# Fitting a minibinder to an Aphanomyces peptidase

How does a binder grip a helical surface that mixes tiny side chains with aromatic and charged ones? Glycine and alanine offer little to hold, and burying a charge is costly unless it finds a partner. That is the problem at this site on an Aphanomyces peptidase M13 C-terminal domain-containing protein.

Target sequence: MVDYTMAMRAQSIAEQYGNFTAQSEVTGKVIGKVDGRLTLGETIADNGGVKASFRAYQEYIKTHESKYTKEAGEKLFFVSMVQPYCAKLKDPTLQLTLTDSHPPNRFRVFGALQNNFDFARVFQCQSGTFMNPNSKCILWE

Starting binder, 85 residues: MKKLDPEDLAVKLFKLMLDGKEEELIKLLKENGFSEEEIKEFLKKFSGKIPSKFDEIDSHFLFFVIVKFLYSFIYKFNVLKKILQ

In silico complex, binder last:
């Protein structure tokens, strides 16, 4: 893998996440924006990790018993992935999180899934919608 | 020289870890250019932390968490290798 190509694709992710605006869960008012470069290490891991882990899951179910159909299991994979990120944050904690190397939970989900073709396929997301944008940041192509 | 693919390597390492094949895992890391020091770091971070059996529901989340950390480790290795070369 060429080092500069990976750096350019990482920069695309930083720009994507830097456009997320965090709002109070109570009032809806803007608290701040995600720092795409500060959080880049975590968002690279999220984006590459979702793709790699979904592939690992698909390969695992080829050789192991599952009580779910392939379709149901693939949907459950993404549901299970996002469930730990469903917590609401109070405004002081959210404001502190915006200065952390980890983006707020909501945007970890949004950003990684927006870039993931398997998510869009599995949930049949229409092209150009918020969760299936036409422009995707691709780390591994 | 083989092209390092972080996704492909992460999936392969995960499978070997699930099967408890540590010797094959070390061999695969060496084949992909990991030094003895880097392999020791990998084993310190990941050895013994993956259950040999998964409940299917619990395994969805574990697939994400574990493979995400493997991917991140390999990605950082790849970036550092290119900078130092």
């Amino acid at each position: 893998m060429v080092d500069y190509t990976m750096a350019m694709r990482a920069q695309s992710i930083a720009e994507q996440y830097g456009n997320f605006t965090a709002q109070s869960e109570v009032t809806g008012k803007v608290i701040g924006k995600v720092d795409g470069r500060l959080t880049l290490g975590e968002t690279i891991a999220d984006n590459g990790g979702v793709k790699a882990s979904f592939r690992a899951y698909q390969e695992y179910i080829k050789t192991h018993e599952s009580k779910y159909t392939k379709e149901a299991g693939e949907k459950l994979f993404f549901v299970s992935m996002v469930q730990p990120y469903c917590a609401k944050l109070k405004d002081p904690t959210l404001q502190l999180t915006l200065t952390d190397s980890h983006p707020p939970n909501r945007f970890r989900v949004f950003g990684a899934l927006q870039n993931n073709f398997d998510f869009a396929r599995v949930f049949q997301c229409q092209s150009g919608t918020f969760m299936n944008p036409n422009s995707k940041c691709i780390l591994w192509e | 020289m083989k092209k390092l693919d972080p996704e492909d390597l992460a999936v392969k390492l995960f499978k070997l870890m699930l099967d408890g094949k540590e010797e094959e895992l070390i061999k695969l890391l060496k084949e992909n250019g990991f030094s003895e020091e880097e392999i020791k770091e990998f084993l310190k971070k990941f050895s013994g932390k993956i259950p040999s059996k998964f409940d299917e529901i619990d395994s969805h989340f574990l697939f994400f968490v574990i493979v995400k950390f493997l991917y991140s480790f390999i990605y950082k290795f790849n970036v550092l290798k290119k900078i130092l070369q």

All structures and binding effects here come from computation, not experiment. Each design modifies the incumbent, the best so far, and is compared with it. In every question, the replaced residues are the binder's and their partners are the target's.

## The two contact helices and the loop

Glu7, in helix 1, forms salt bridges with Lys51 and Arg55, while His60, in helix 4, hydrogen-bonds to Tyr57 and Gly73 and lies against Leu76 and Phe77. What follows from Glu7 to Leu and His60 to Val?

Result: Predicted binding is weaker. The binder docks differently, with Leu7 touching only target Ala52 and Val60 finding no lasting partner. The new hydrophobic contact apparently cannot repay the lost interactions.

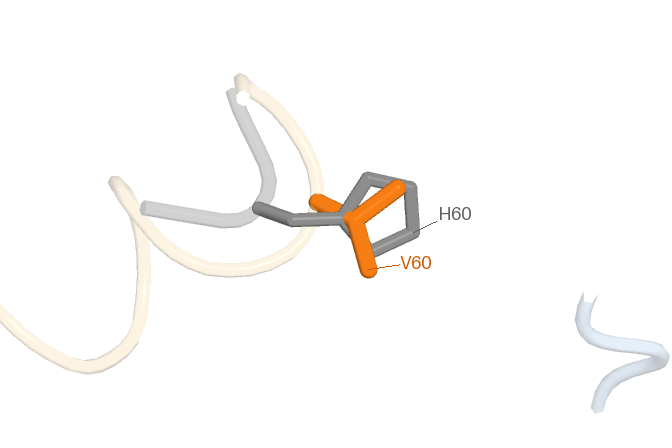
His60 to Val, with the old binder laid onto the new pose, the old side chain gray and the new one orange; no target residue, otherwise blue, is near enough to draw. In every panel, a dashed line is a polar contact in that particular model; some don't hold up in repeat predictions, and the text doesn't count them.

Lys15 pairs with Glu59, loop residue Glu56 hydrogen-bonds to Ser66 and Lys67, and Tyr71 rests on Gly48. How does a design with Lys15 to Gln, Glu56 to Ile and Tyr71 to Pro fare?

Result: The modelled interface deteriorates sharply, and no reliable pose emerges. Proline lacks a backbone NH and probably disrupts the middle of helix 4, though the lost polar contacts may matter too.

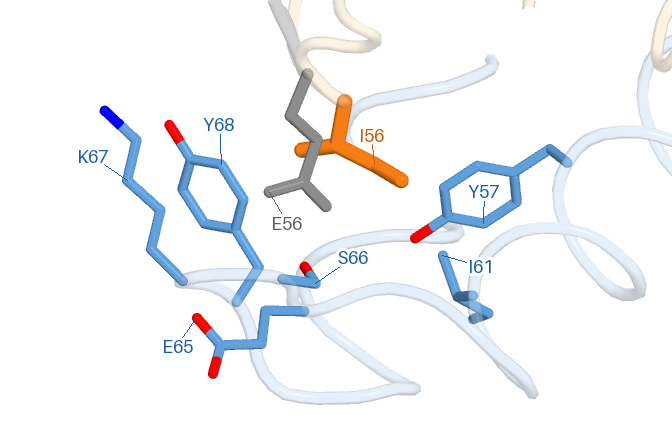
Glu56 to Ile, near target Ser66, Lys67 and Tyr68.

Leu4 has no regular partner, Val11 meets Ala52, Arg55 and Ala56, Leu18 touches Tyr60, and Phe63 nestles against Ala56, Tyr57 and Tyr60. What about Leu4 to Phe, Val11 to Leu, Leu18 to Phe and Phe63 to Leu?

Result: Predicted binding is much weaker, with no dependable placement. All four positions stay hydrophobic, which suggests that shape matters as well.

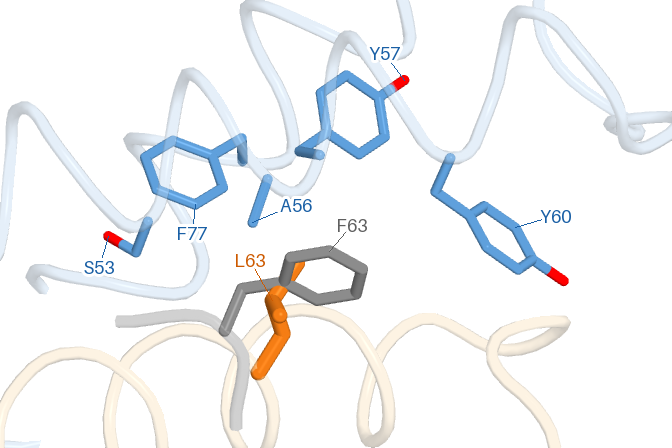
Phe63 to Leu, near target Ala56, Tyr57 and Tyr60.

Leu18 and Phe63 share Tyr60 as a partner. What happens with Leu18 to Asp and Phe63 to Tyr?

Result: The pair is expected to reduce affinity greatly, and the docking is uncertain. Burying a carboxylate or a hydroxyl without a partner could be costly here.

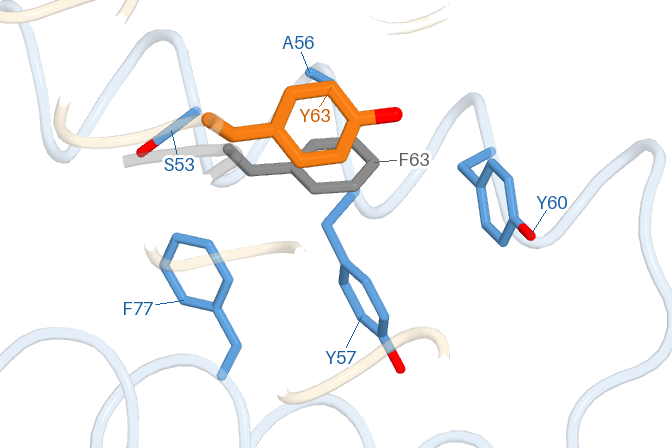
Phe63 to Tyr, near target Ala56, Tyr57 and Tyr60.

Ile57 touches Tyr68, Phe64 covers Gly49, Val50, Met81 and Tyr85, Tyr71 rests on Gly48, and Tyr75 meets Met6 and Ile44. What comes of Ile57 to Thr, Phe64 to Leu, Tyr71 to Met and Tyr75 to Val?

Result: Predicted binding is about the same, so the incumbent stays. Thr57 hydrogen-bonds to target Lys67 and Tyr68, Leu64 meets Phe77, Ser80 and Met81, Met71 reaches Trp140, and Val75 touches Gly41, Ile44 and Ala45. Helix 1 loses some contacts and gains others, so the changes may cancel.

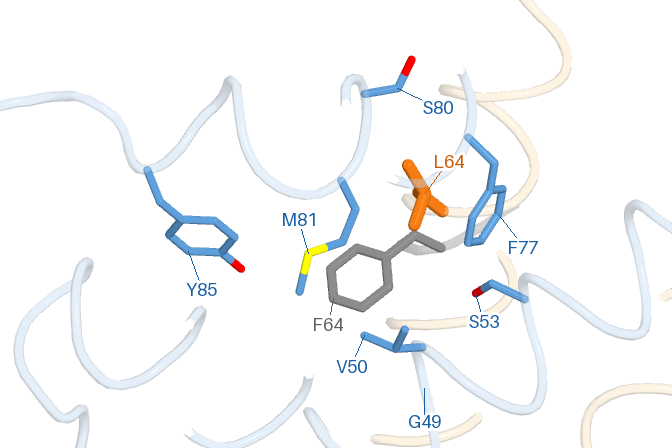
Phe64 to Leu, near target Val50, Phe77 and Met81.

Glu7 pairs with Lys51 and Arg55, Ile57 touches Tyr68, Tyr75 meets Met6 and Ile44, and Val79 has no settled contact. What do Glu7 to Tyr, Ile57 to Phe, Tyr75 to Phe and Val79 to Ile do?

Result: These replacements are predicted to weaken binding severely. Crowding by the added rings is possible, but without a trustworthy pose the cause stays open.

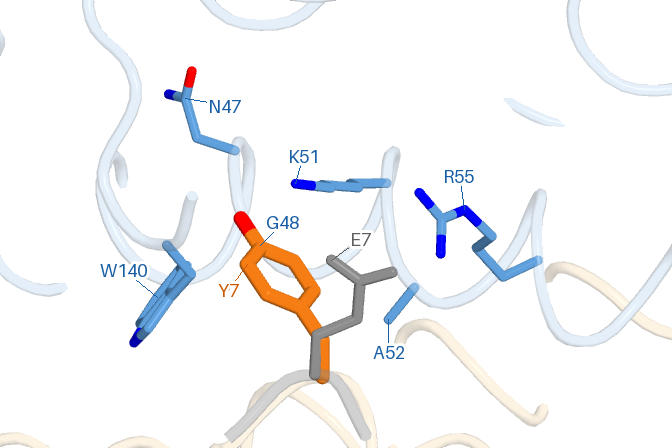
Glu7 to Tyr, near target Lys51, Arg55 and Trp140.

Asp8 pairs with Arg55, His60 and Phe63 both touch Tyr57, and Lys82 touches Asp3. Where do Asp8 to Trp, His60 to Met, Phe63 to Tyr and Lys82 to His lead?

Result: Predicted binding is far weaker, and the binder cannot be placed with confidence. Tyr63 is again a suspect, as is giving up the salt bridge at binder position 8.

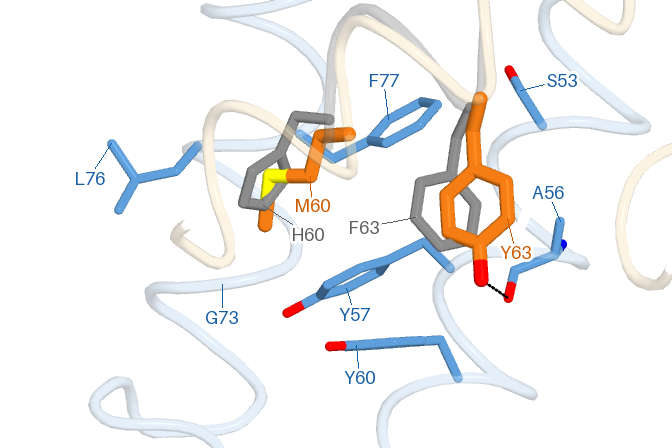
His60 to Met and Phe63 to Tyr, near target Tyr57, Tyr60 and Phe77.

His60 hydrogen-bonds to Tyr57 and Gly73, and Tyr71 covers Gly48. What is the effect of His60 to Phe with Tyr71 to Pro?

Result: The modelled interface deteriorates badly, leaving no credible pose. The mid-helix proline may again be responsible, so we learn little about Phe60.

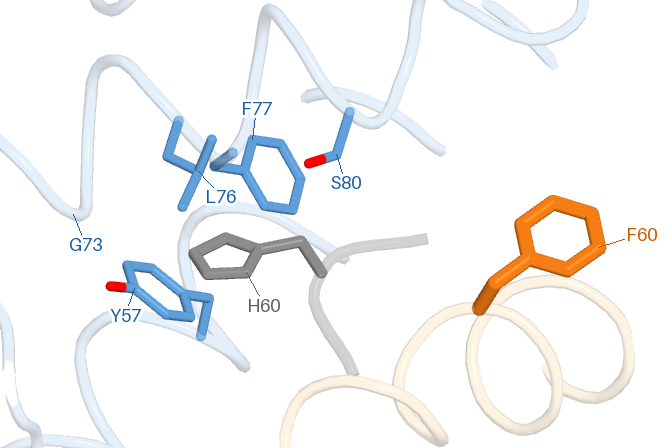
His60 to Phe, laid onto the earlier pose near target Tyr57, Leu76 and Phe77.

## Around the target's aromatic residues

Lys15 forms a salt bridge with Glu59, and Phe61 touches Pro84. How do Lys15 to Phe and Phe61 to Tyr compare?

Result: Predicted binding is stronger, and this design becomes the incumbent. Phe15 spreads across target Ala56, Glu59 and Tyr60, while Tyr61 adds Ser80. Binder Asp5 and Pro6 now reach target Trp140, although Glu7 loses its bridge to target Arg55. Broader packing plausibly outweighs exposed ion pairs, but neither replacement can claim sole credit.

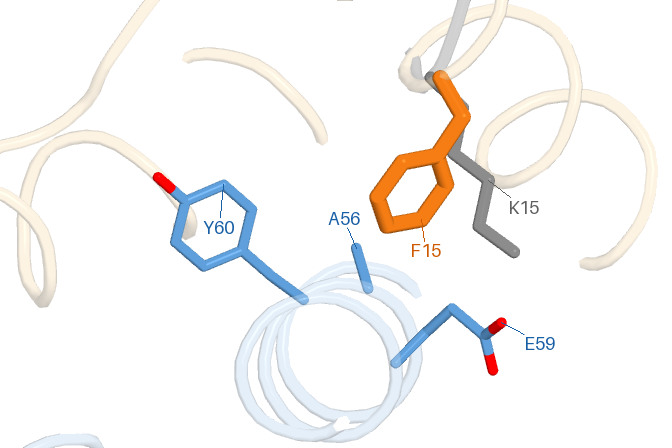
Lys15 to Phe, near target Ala56, Glu59 and Tyr60.

Asp5 leans on Trp140, His60 still hydrogen-bonds to Tyr57 and Gly73, and Ile83 has no regular partner. What should we expect from Asp5 to Asn, His60 to Pro and Ile83 to Leu?

Result: The modelled interface improves, and all three carry forward. Asn5 keeps the contact with target Trp140, and Leu83 stays clear. Pro60 fits among target Tyr57, Tyr68, Gly73, Leu76 and Phe77. Near the start of a helix, proline needs no backbone NH, so its compact ring may fill this hollow at little cost.

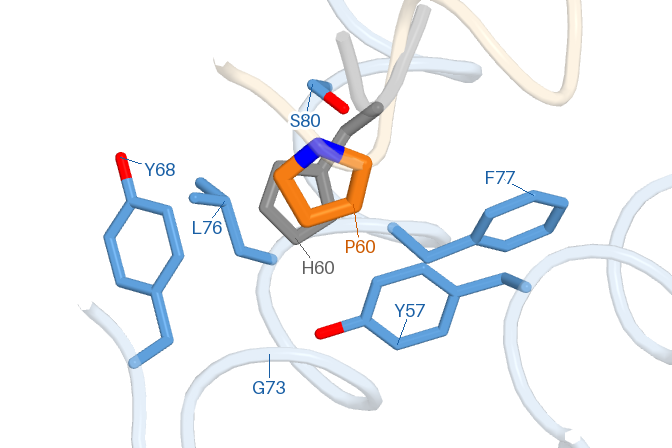
His60 to Pro, near target Tyr57, Tyr68, Leu76 and Phe77.

Phe54 and Phe63 both touch Tyr60, Val67 sits on Ala52 and Ser53, and Tyr75 meets Ile44 and Trp140. What follows from Phe54 to Leu, Phe63 to Asn, Val67 to Thr and Tyr75 to Arg?

Result: This design is expected to reduce affinity substantially. The pose shifts: Leu54 keeps its partner, but Asn63 touches only target Phe77 and Thr67 merely grazes Ser53. Arg75 gains a salt bridge with target Glu42, seemingly poor compensation for the lost central packing.

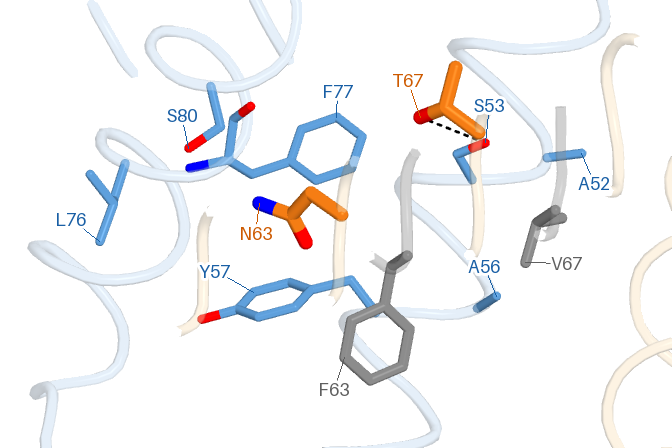
Phe63 to Asn and Val67 to Thr, near target Ser53, Ala56 and Phe77.

Pro6 rests on Trp140, Pro60 fills the hollow beside Tyr57, and Phe64 meets Val50, Ser53, Phe77 and Met81. What about Pro6 to Gln, Pro60 to Val and Phe64 to Trp?

Result: Predicted binding is weaker. Trp64 keeps most of its neighbours, but Val60 misses target Tyr68 and Gly73. Gln6 only brushes target Trp140, and binder Asn5 and Glu7 leave it. Those losses may explain the decline, which comes despite Glu7 regaining its salt bridges.

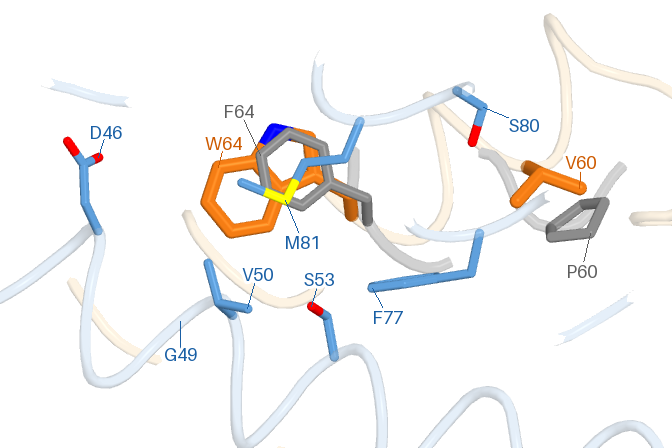
Phe64 to Trp and Pro60 to Val, near target Val50, Phe77 and Met81.

## The rim and the central patch

Lys40, in helix 3, has no lasting target contact, and Lys82 just skims Asp3. What do Lys40 to Gln and Lys82 to Ala change?

Result: Predicted binding is essentially unchanged, and the incumbent remains. Neither new residue engages the target, so both charges appear dispensable.

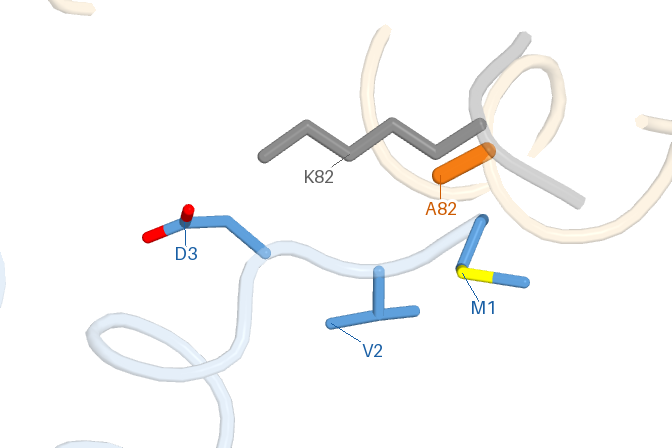
Lys82 to Ala, near target Met1, Val2 and Asp3.

Pro6 lies on Trp140, and Phe15 spans Ala56, Glu59 and Tyr60. How does Pro6 to Gln fare with Phe15 to Leu?

Result: The combination is predicted to weaken binding markedly. Leu15 retains only target Tyr60, and binder positions 5 to 7 all let go of Trp140. Helix 1 seems to loosen at both ends, and the return of Glu7's salt bridges again fails to compensate.

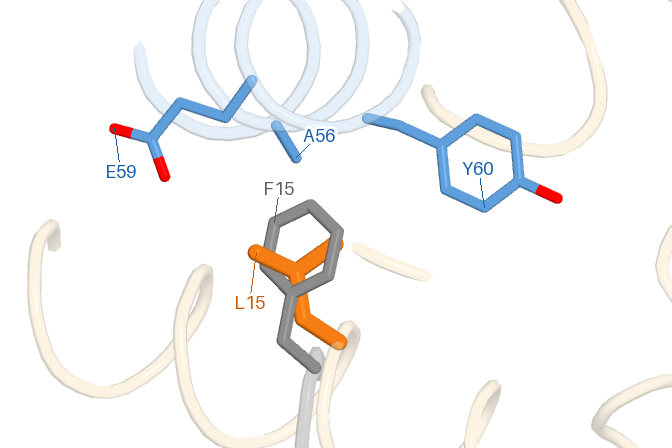
Phe15 to Leu, near target Ala56, Glu59 and Tyr60.

Glu7 lies along Gly48, Lys51 and Trp140, Pro60 and Phe63 flank Tyr57, and Ser72 grazes Ala45. What comes of Glu7 to Met, Pro60 to Lys, Phe63 to His and Ser72 to Lys?

Result: The modelled interface deteriorates greatly, and the pose moves. Met7 adds target Ala52, but Lys60 makes only glancing contacts, His63 touches only target Phe77, and Lys72 has no partner. Polar side chains probably suit the central hydrophobic patch poorly.

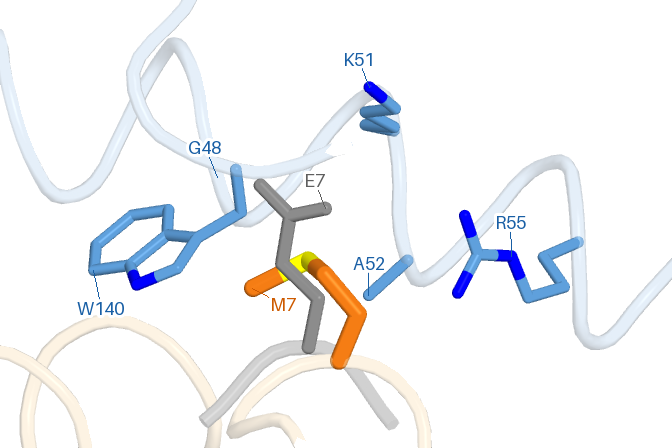
Glu7 to Met, near target Lys51, Ala52 and Trp140.

Phe64 meets Val50, Ser53, Phe77 and Met81, while Lys68 pairs with Asp46 but sits near the like charge of Arg108. Lys82 skims Asp3, and Leu84 has no regular partner. What happens with Phe64 to Tyr, Lys68 to His, Lys82 to Ala and Leu84 to Asn?

Result: The set is expected to enhance affinity and gives the new incumbent. Tyr64 stays on target Phe77 and Met81 and hydrogen-bonds to Tyr85. His68 rests on target Gly49, shedding both the salt bridge and the possible repulsion. Binder Asp55 also gains a hydrogen bond to target Tyr60. Ala82 and Asn84 make no lasting contact, so Tyr64 and His68 are the likelier contributors.

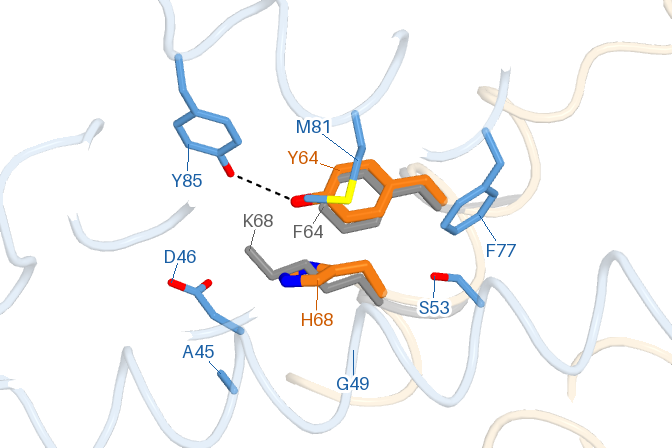
Phe64 to Tyr and Lys68 to His, near target Asp46, Gly49 and Tyr85.

Phe63 meets Ala56, Tyr57 and Tyr60, Val67 covers Ala52 and Ser53, and Ser72 grazes Ala45. Tyr71 now lies over Ala45, Gly48 and Gly49, hydrogen-bonding to Trp140 and the Ile44 backbone. Where do Phe63 to Leu, Val67 to Arg, Tyr71 to Phe and Ser72 to Val lead?

Result: Predicted binding is much weaker, in a different pose. Leu63 moves to target Gly49, Val50 and Met81, and Phe71 to Gly41, Glu42 and Ala45, while Val72 has no partner. Arg67 pairs with target Glu42 and Asp46 but approaches Arg108. Arginine may be too large for valine's former seat, and Phe71 lacks the hydroxyl needed for tyrosine's hydrogen bonds.

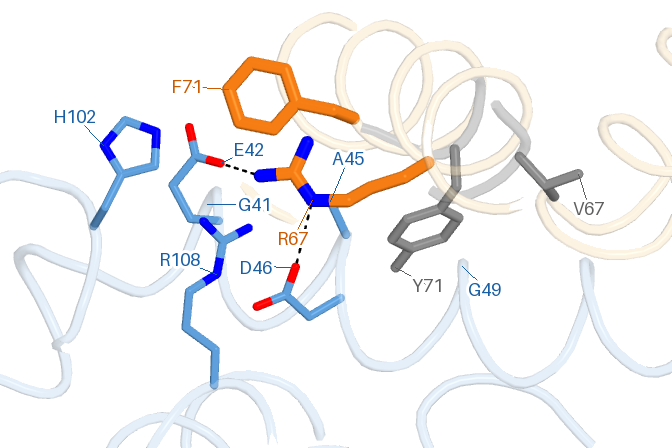
Tyr71 to Phe and Val67 to Arg near target Glu42, Ala45 and Asp46, with the old binder laid onto the new pose.

Phe14 touches Ala56, and loop residue Phe54 touches Tyr60. What is the effect of Phe14 to Tyr and Phe54 to Met?

Result: Predicted binding holds about level, and the incumbent stands. Tyr14 loses its contact and Met54 scarcely reaches target Tyr60. Binder Ile57 and Asp58 move against that ring, perhaps offsetting the losses.

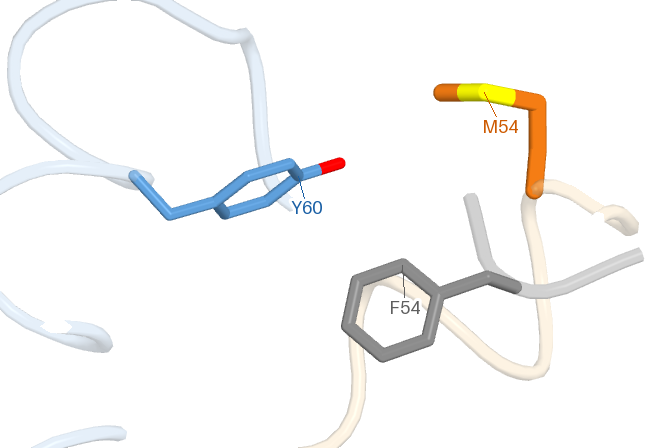
Phe54 to Met near target Tyr60, with the old binder laid onto the new pose.

## The interface as a whole

The best design carries Asp5 to Asn, Lys15 to Phe, His60 to Pro, Phe61 to Tyr, Phe64 to Tyr, Lys68 to His, Lys82 to Ala, Ile83 to Leu and Leu84 to Asn. Its predicted binding is far stronger than the starting binder's, and its interface is modelled with confidence.

Best binder: MKKLNPEDLAVKLFFLMLDGKEEELIKLLKENGFSEEEIKEFLKKFSGKIPSKFDEIDSPYLFYVIVHFLYSFIYKFNVLKALNQ

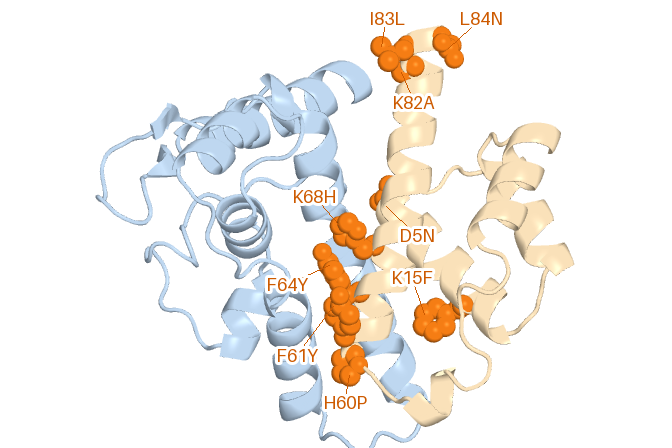
The final complex, with the target pale blue, the binder pale orange and side chains that differ from the start as orange spheres.

What does this target want? Replacements came in groups, so each preference is an inference. In binder helix 4, the predictions favor compact Pro60 in the hydrophobic hollow, Phe63 against target Ala56, Tyr57 and Tyr60, and small, nonpolar Val67 over target Ala52 and Ser53. Every design replacing Phe63 has much weaker predicted binding. Tyrosine suits binder positions 64 and 71, where the ring packs and the hydroxyl finds a partner, although a design with aliphatic residues at both holds level. Tyr61 and the largely uncharged His68 complete this face.

In helix 1, the predictions favor Pro6 against target Trp140 and the broad ring of Phe15 across target Ala56, Glu59 and Tyr60. Binder Val11 packs between them, and Asp8 keeps its salt bridge with target Arg55.

The predictions argue against proline in the middle of helix 4, charged or polar replacements at binder positions 60, 63 and 67, and trading close packing for exposed salt bridges.